# Designing a minibinder for 3-hydroxyacyl-ACP dehydratase

The starting design is an 89-residue minibinder with four strands and two helices, modelled against a gammaproteobacterial 3-hydroxyacyl-ACP dehydratase. Its first strand lies along the target's N-terminal segment, while its other strands cover a largely nonpolar helix, a neighboring loop and a target strand. Every structure and outcome here comes from computation, and no binding has been measured.

Target sequence: MKFEVNALIDRVVELAEWESILCISTVPEQSPLFDGHFPGNPIVPGVLLVESMAQASGYLYMLSSGFERMPYLVNIRSAKFKRFVCPGDVLDISSQLTHRGDGYLLYKAQIHCSQVVATAEFMLRLMDFPNAVLKDSVIGSVTKAKENK

Starting binder sequence: SFFLLPYVYAEAGDGMSLSELVDELFDQVEDSEELEKLKEETKEAFSKNEDDNYGIIDESDNYAVLVVKEKNPKTGKLFLSLAIYKKPQ

Backbone model:
């Protein structure tokens, strides 16, 4: 089955430009994501936990740089999944920028829901936005999360 | 979109090996021949790590790929999922 995932970040709670970000994401009560994972026992797939940490890290970069370039997840050193995440869970997603390289960024990120649920260390590569339509869409999504109460 | 993410998965049938499950997973992906190296690296990494929950990311010239190994908590069957990031051209 093929599934497409869009913006996962609902709200930016804290931002220290070029240093760290704290975001909130609420797992929907119903989603096609749960149909195969697992029937009768809906659990958020680990790939989406990593994607949410990558999106939060991308938000940190884009809000810090003024949307200069587009970040892409291209390398992950590790990902650990410690607890299941279920429909309705409210996730605290934190990310810290650990290194600013030439055209890439290294991050250390975590998800908490009462306690640590997942951790990851990864690299985002910086590329030009491929077109203005995508750039405007990304700006809209990030800005909405930043302005959300 | 910036975070548009193709997602595919496969759950093991009775008697299915991890290697066969990785093959089934990658066969669902467009341009699967370009991912042959990443597929074989995934098989090797998972054979070395027997933990129930384990994630790998790897990349080629055109793709970055995240693969996660899990168990269905009700049936105990092995479940793999894959997210793929196609790099802009």

Each step mutates the working design, meaning the highest-ranked binder up to that point, and is compared with it.

## The first strand and nearby positions

Does the charge on binder residue D52 matter? D52N neutralizes a loop residue that has no stable contact with the target. Computed binding is essentially unchanged, and the mutation is not kept. N52 also stays clear of the target, which probably explains the indifference.

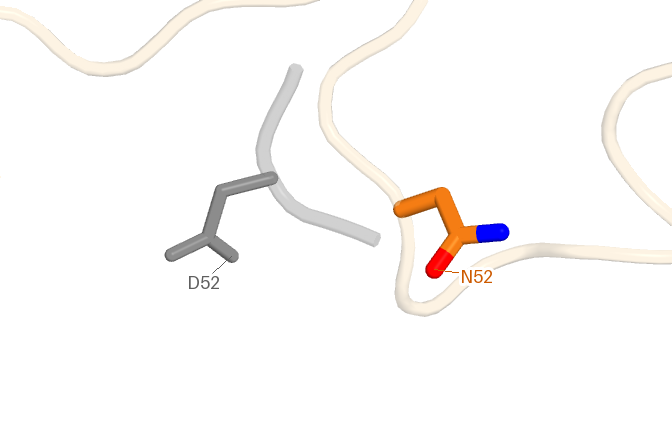
D52N is shown with the old binder overlaid on the new pose, in the close-up colors of gray for the old side chain, orange for the new and blue for target residues, though none is near enough to draw here. Each close-up shows one of several predicted models, with close polar atoms joined by dashes; the text counts only contacts that most of the models share.

What happens when the binder takes E11V, Q28R and S81Y together? E11 grazes target F38, Q28 hydrogen-bonds to the backbone of target M1, and S81 rests against target V47. The combination ranks lower and is dropped. Y81 adds hydrogen bonds to target H37 and the G46 backbone, but V11 loses contact, R28 only brushes M1, and binder Y7 loses its backbone bond to target F3. The tyrosine may displace its neighbors, though no single mutation can be blamed.

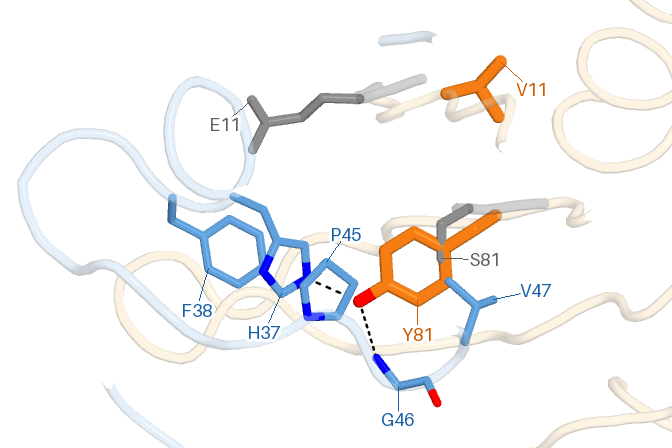
S81Y and E11V are shown with target H37, F38, P45, G46 and V47.

How does P6F affect the binder's first strand, where P6 lies against target K2? It is predicted to improve binding and enters the working design. F6 touches the same lysine, so the local contacts explain little. Proline lacks a backbone NH and fits poorly in most strand positions, so phenylalanine may let this strand sit more comfortably beside the target.

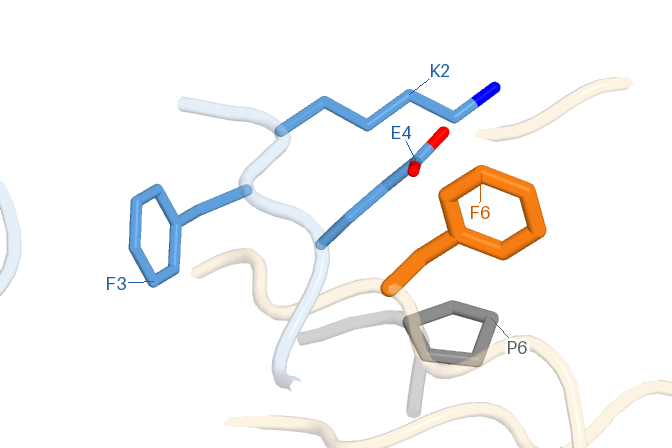
P6F is shown with target K2, F3 and E4.

What do Y7L and N53E do as a pair? Binder Y7 makes a backbone hydrogen bond with target F3 and contacts F3, L33, P45 and V47, while binder N53 touches target F81. Computed binding goes up, and both are carried forward. E53 still touches F81, and L7 sits against target F3, V5 and L48. Binder Y9 now reaches target H37 and P45 and hydrogen-bonds to the L33 backbone. The smaller residue at 7 may make room for Y9, although this step cannot separate the two mutations.

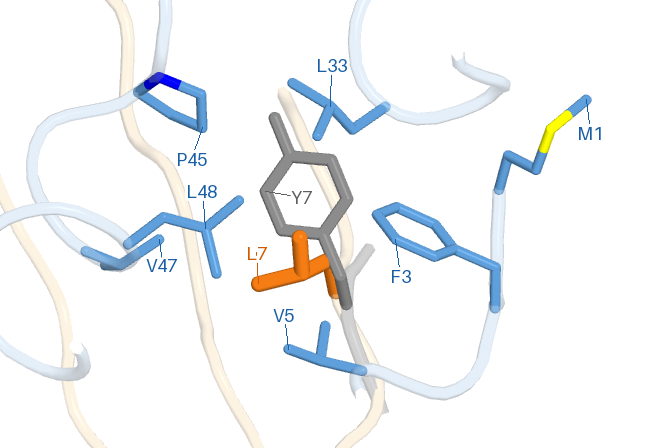
Y7L is shown with target M1, F3, V5, L33, P45, V47 and L48.

## The target strand and the H37 loop

How does E59W fare, given that binder E59 forms a salt bridge with target R125? The calculation disfavors it, so E59 stays. W59 lies against target Y72, L73 and V74 and hydrogen-bonds to the L73 backbone, but the salt bridge is gone, as is a bond from the binder's S1 backbone to target E51. The added nonpolar contact apparently does not repay those polar losses.

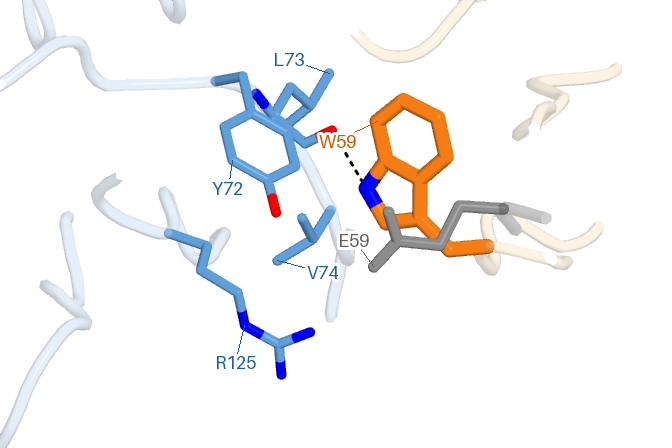
E59W is shown with target Y72, L73, V74 and R125.

What follows from combining I57G and S81L? Binder I57 covers target L73 through I76, and S81 touches target V47. The pair is expected to reduce affinity and is set aside. G57 only skims the target strand. L81 extends to target H37 and P45, while binder Y9 loses both contacts and its bond to L33. Either the uncovered strand or competition between L81 and Y9 could be responsible.

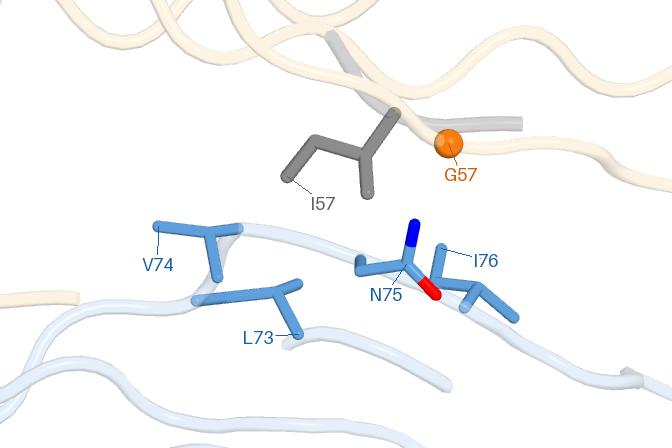
I57G is shown with target L73, V74, N75 and I76.

What is the effect of F79Q, where the binder's ring leans on target H37 and F38? Computed binding goes down, and F79 is retained. Q79 keeps only F38, and farther away binder F2 loses target M62 and V138. A flat aromatic face probably suits these two target rings better than a flexible, polar amide does.

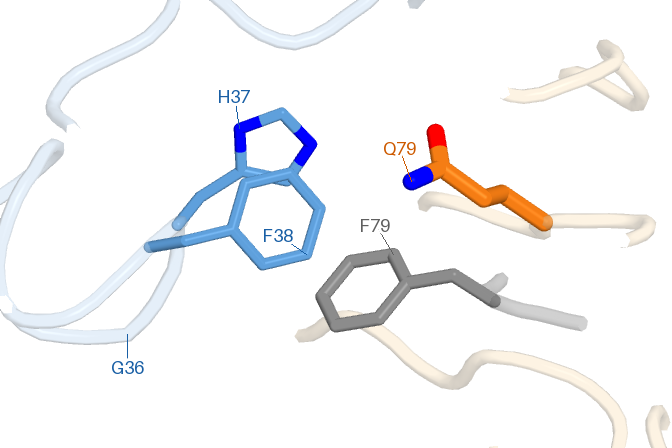
F79Q is shown with target G36, H37 and F38.

## The binder's N-terminal segment

How does the interface respond to L5K? Binder L5 pairs its backbone with target V5 and lies against V5 and E51. The mutant ranks lower and is discarded. Although a lysine might seem a natural partner for E51, K5 forms no salt bridge, loses the backbone pairing and merely grazes target F3 and E4. A charge is likely costly in this partly nonpolar setting.

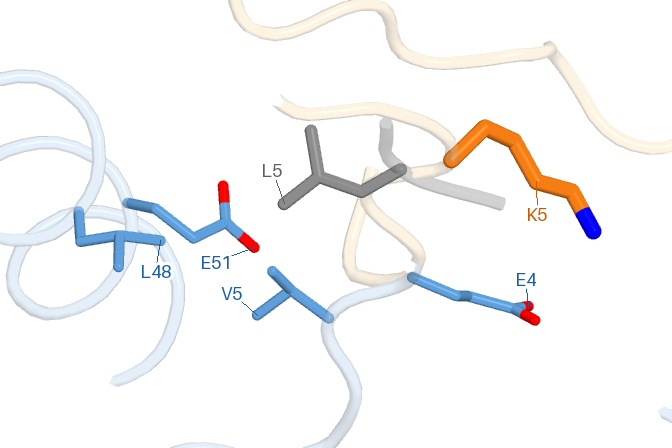
L5K is shown with target E4, V5, L48 and E51.

What comes of S1P together with Y9H? Binder S1 bonds through its backbone to target E51 and also hydrogen-bonds to the backbone of target L73. Y9 bonds to the target's L33 backbone and contacts G36, H37 and P45. Computed binding falls steeply, and neither mutation is kept. P1 just brushes target Q55 and V138, and H9 just brushes D35. Both residues lose their hydrogen bonds, plausibly because proline has no hydroxyl and histidine has a shorter reach, but the cost cannot be divided between them.

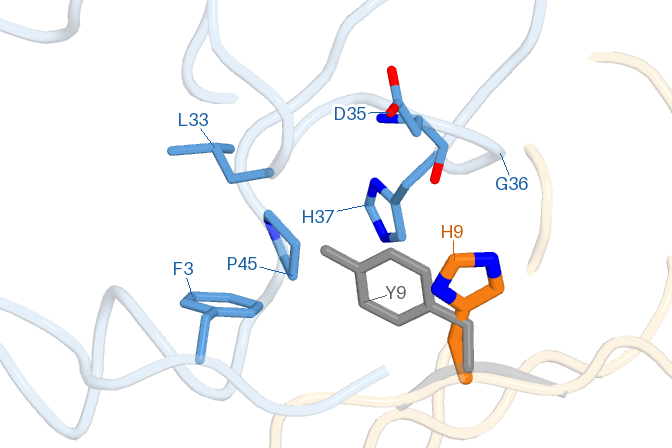
Y9H is shown with target F3, L33, D35, G36, H37 and P45.

What does F3A do, when binder F3 rests on target Y72 and M127? It is predicted to impair binding severely, so F3 remains. A3 has no lasting contact with the target. Because this mutation comes alone, it suggests that a methyl group is far too small for this hydrophobic patch.

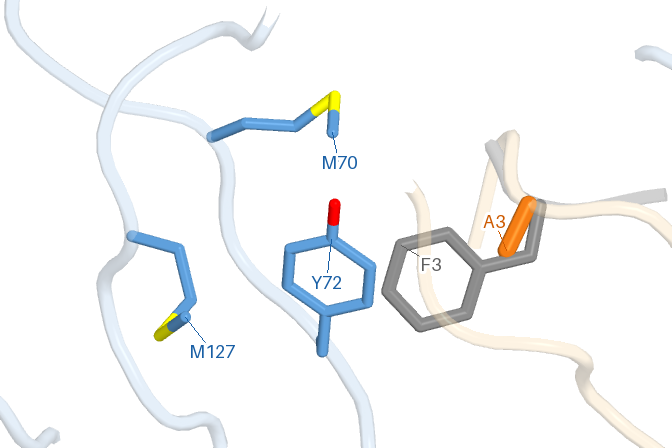
F3A is shown with target M70, Y72 and M127.

## Around the target's V47 helix

How does E70H compare with binder E70, which lies against target H37 and hydrogen-bonds to it? The histidine is disfavored by the calculation and is not adopted. H70 makes no persistent target contact. A flexible carboxylate is probably better placed to accept a hydrogen bond from H37 than a rigid imidazole is.

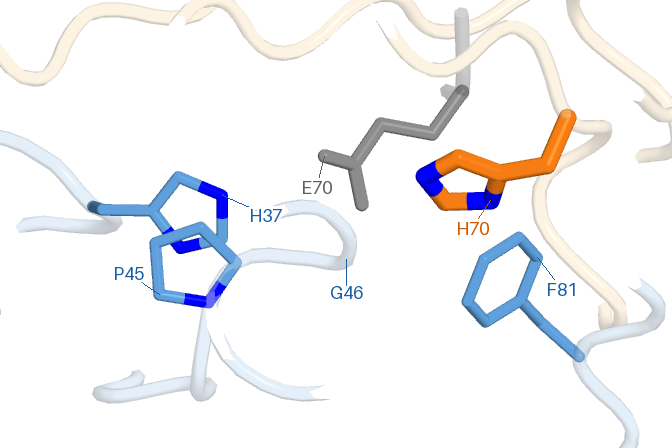
E70H is shown with target H37, P45, G46 and F81.

What if L7Y and E53N restore two starting residues, alongside T42V? Binder L7 contacts target F3, V5 and L48, E53 touches target F81, and T42, in a helix, is away from the interface. This version ranks lower, leaving the working design as it is. V42 stays away and N53 keeps F81. Y7 returns to target L33, P45 and V47, and binder Y9 loses L33, H37 and P45. That mirrors the earlier step and supports the idea that the two tyrosines compete, without isolating position 7.

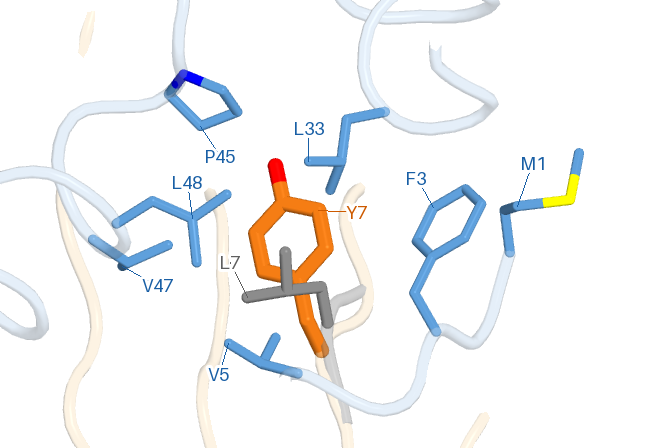
L7Y is shown with target M1, F3, V5, L33, P45, V47 and L48.

What difference does V68M make, where binder V68 meets target G46, V47 and F81? It is expected to enhance affinity and joins the working design. M68 has those same partners, while elsewhere binder F2, F6 and Y9 add contacts with target V142, E4 and L33, respectively. The longer, flexible methionine may fill the space above G46, which has no side chain, more snugly.

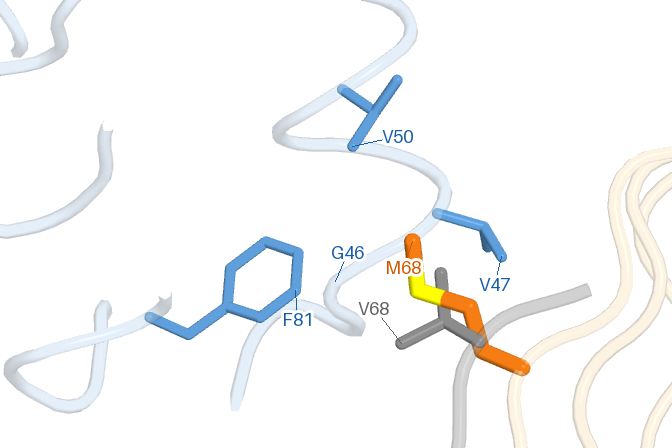
V68M is shown with target G46, V47, V50 and F81.

How do G55V, I56L and A83L work together? Binder G55 and I56 have no regular target contact, and A83 lightly touches target V47. The trio is favored by the calculation, and all three are kept. V55 remains off the target, but L56 takes over the stretch from target L73 to I76 as binder I57 withdraws. Binder Y54 gains target I76, S78 and A79, and L83 reaches V47, L48 and E51. A repositioned second strand and fuller cover of the target helix could both contribute.

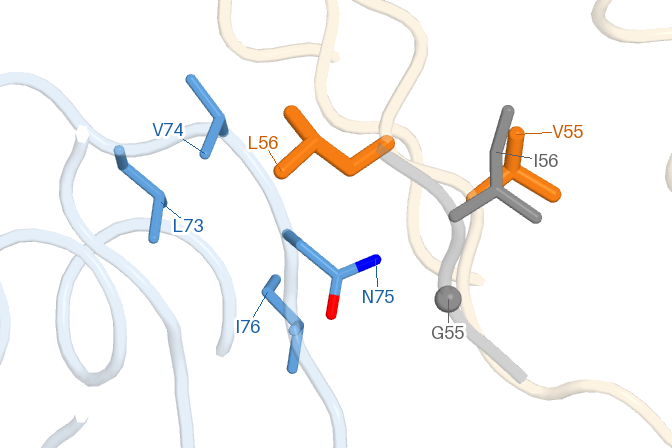
I56L and G55V are shown with target L73, V74, N75 and I76.

## Aromatic and loop positions across the interface

What results from F3L, Y9I and K71R? Binder F3 contacts target M70, Y72 and M127. Y9 contacts target L33, G36, H37 and P45 and bonds to the L33 backbone, while K71 grazes target F38. Computed binding holds about level, and the set is not adopted. L3 only skims M70 and Y72, I9 keeps G36 and H37, and R71 still grazes F38. New hydrogen bonds from binder E70 to the target's G46 backbone and from binder N72 to target N41 may offset the losses. The contacts do not fully explain why leucine is tolerated here when alanine at position 3 is so costly.

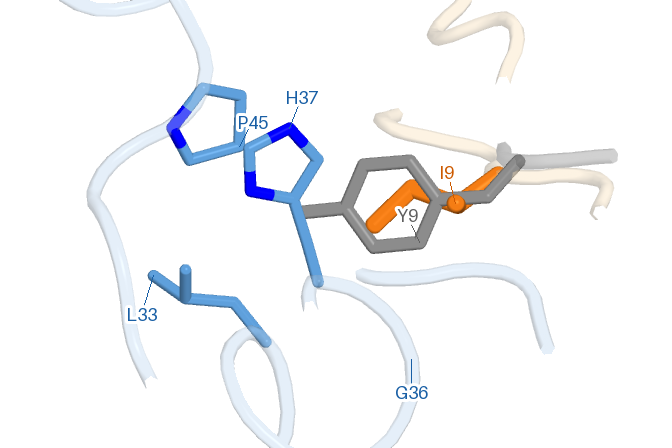
Y9I is shown with target L33, G36, H37 and P45.

How does the binder fare with Y54F, M68Y and N72Y? Y54 lies on target I76, S78 and A79 and hydrogen-bonds to the A79 backbone. M68 touches target G46, V47, V50 and F81, and N72 touches target F38. The set is predicted to impair binding and is left behind. F54 shifts to target V50, A79 and F81 without the hydrogen bond, Y68 loses V47 and V50, and Y72 adds target P39. The missing hydroxyl at 54 or the rigid ring at 68 may matter, but neither is tested alone.

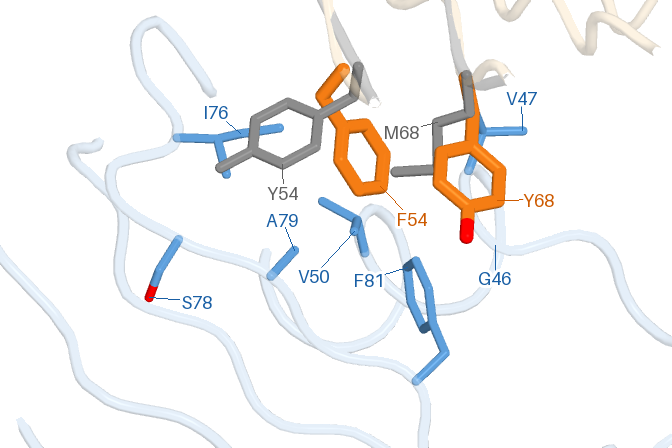
Y54F and M68Y are shown with target G46, V47, V50, I76, S78, A79 and F81.

Does D52N behave differently in the present working design, where binder D52 still has no stable target contact? The ranking again hardly moves, and D52 stays. N52 finds no partner either, suggesting that this charge has little bearing on the interface.

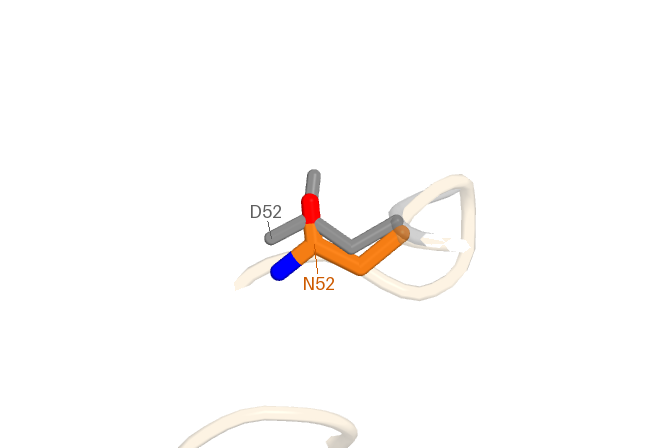
D52N is shown, with no target residue near enough to draw.

What do L5P and L7F do to the first strand? Binder L5 contacts target V5 and E51, L7 contacts target F3 and L48, and their backbones pair with V5 and F3, respectively. Computed binding goes down, so both leucines remain. The backbone pairing survives, but P5 loses E51. F7 spreads onto target L33, P45 and V47, and binder Y9 loses its bond to L33. This resembles the crowding inferred for tyrosine at 7, though the proline may share the cost.

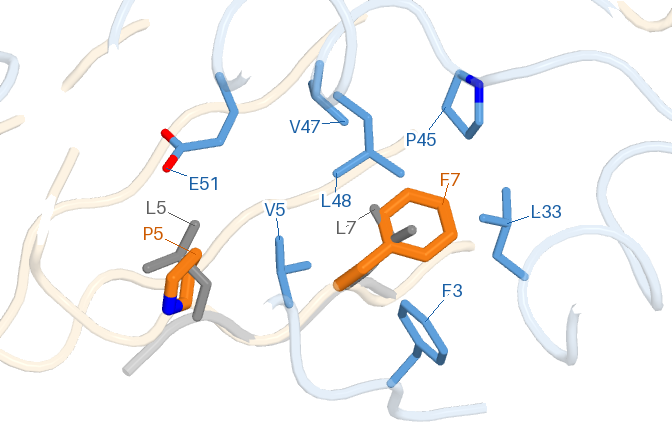
L7F and L5P are shown with target F3, V5, L33, P45, V47, L48 and E51.

## What the target asks of a binder

The best design overall carries P6F, Y7L, N53E, G55V, I56L, V68M and A83L. It ranks far above the start, and its interface is predicted with confidence.

Final binder sequence: SFFLLFLVYAEAGDGMSLSELVDELFDQVEDSEELEKLKEETKEAFSKNEDDEYVLIDESDNYAVLVMKEKNPKTGKLFLSLLIYKKPQ

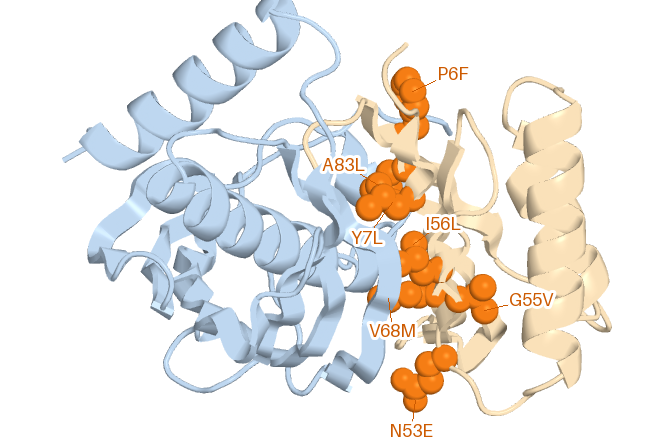
The final complex is shown with the target in pale blue, the binder in pale orange and the side chains that differ from the start as orange spheres.

The predictions favor a binder whose first strand pairs with the target's N-terminal segment, with leucine at 5 and 7 and phenylalanine rather than proline at 6. Binder position 3 needs a sizeable hydrophobe near target Y72 and M127. Over the target's V47 helix, methionine is favored at binder position 68. Leucines at 83 and 56 and tyrosine at 54 cover that helix and the nearby target strand, though their support comes only from combined mutations.

At the target's H37 loop, the predictions favor an aromatic residue at binder position 79 and glutamate at 70. The modelled hydrogen bonds of binder S1 and Y9 also look worth preserving, although isoleucine at 9 is tolerated in one combination.

The calculation disfavors alanine at binder position 3, lysine at 5 and tryptophan in place of E59. Rings at 7 and larger residues at 81 appear only in mutation sets that rank lower, so they are best avoided too: they add contacts of their own but seem to crowd out their neighbors.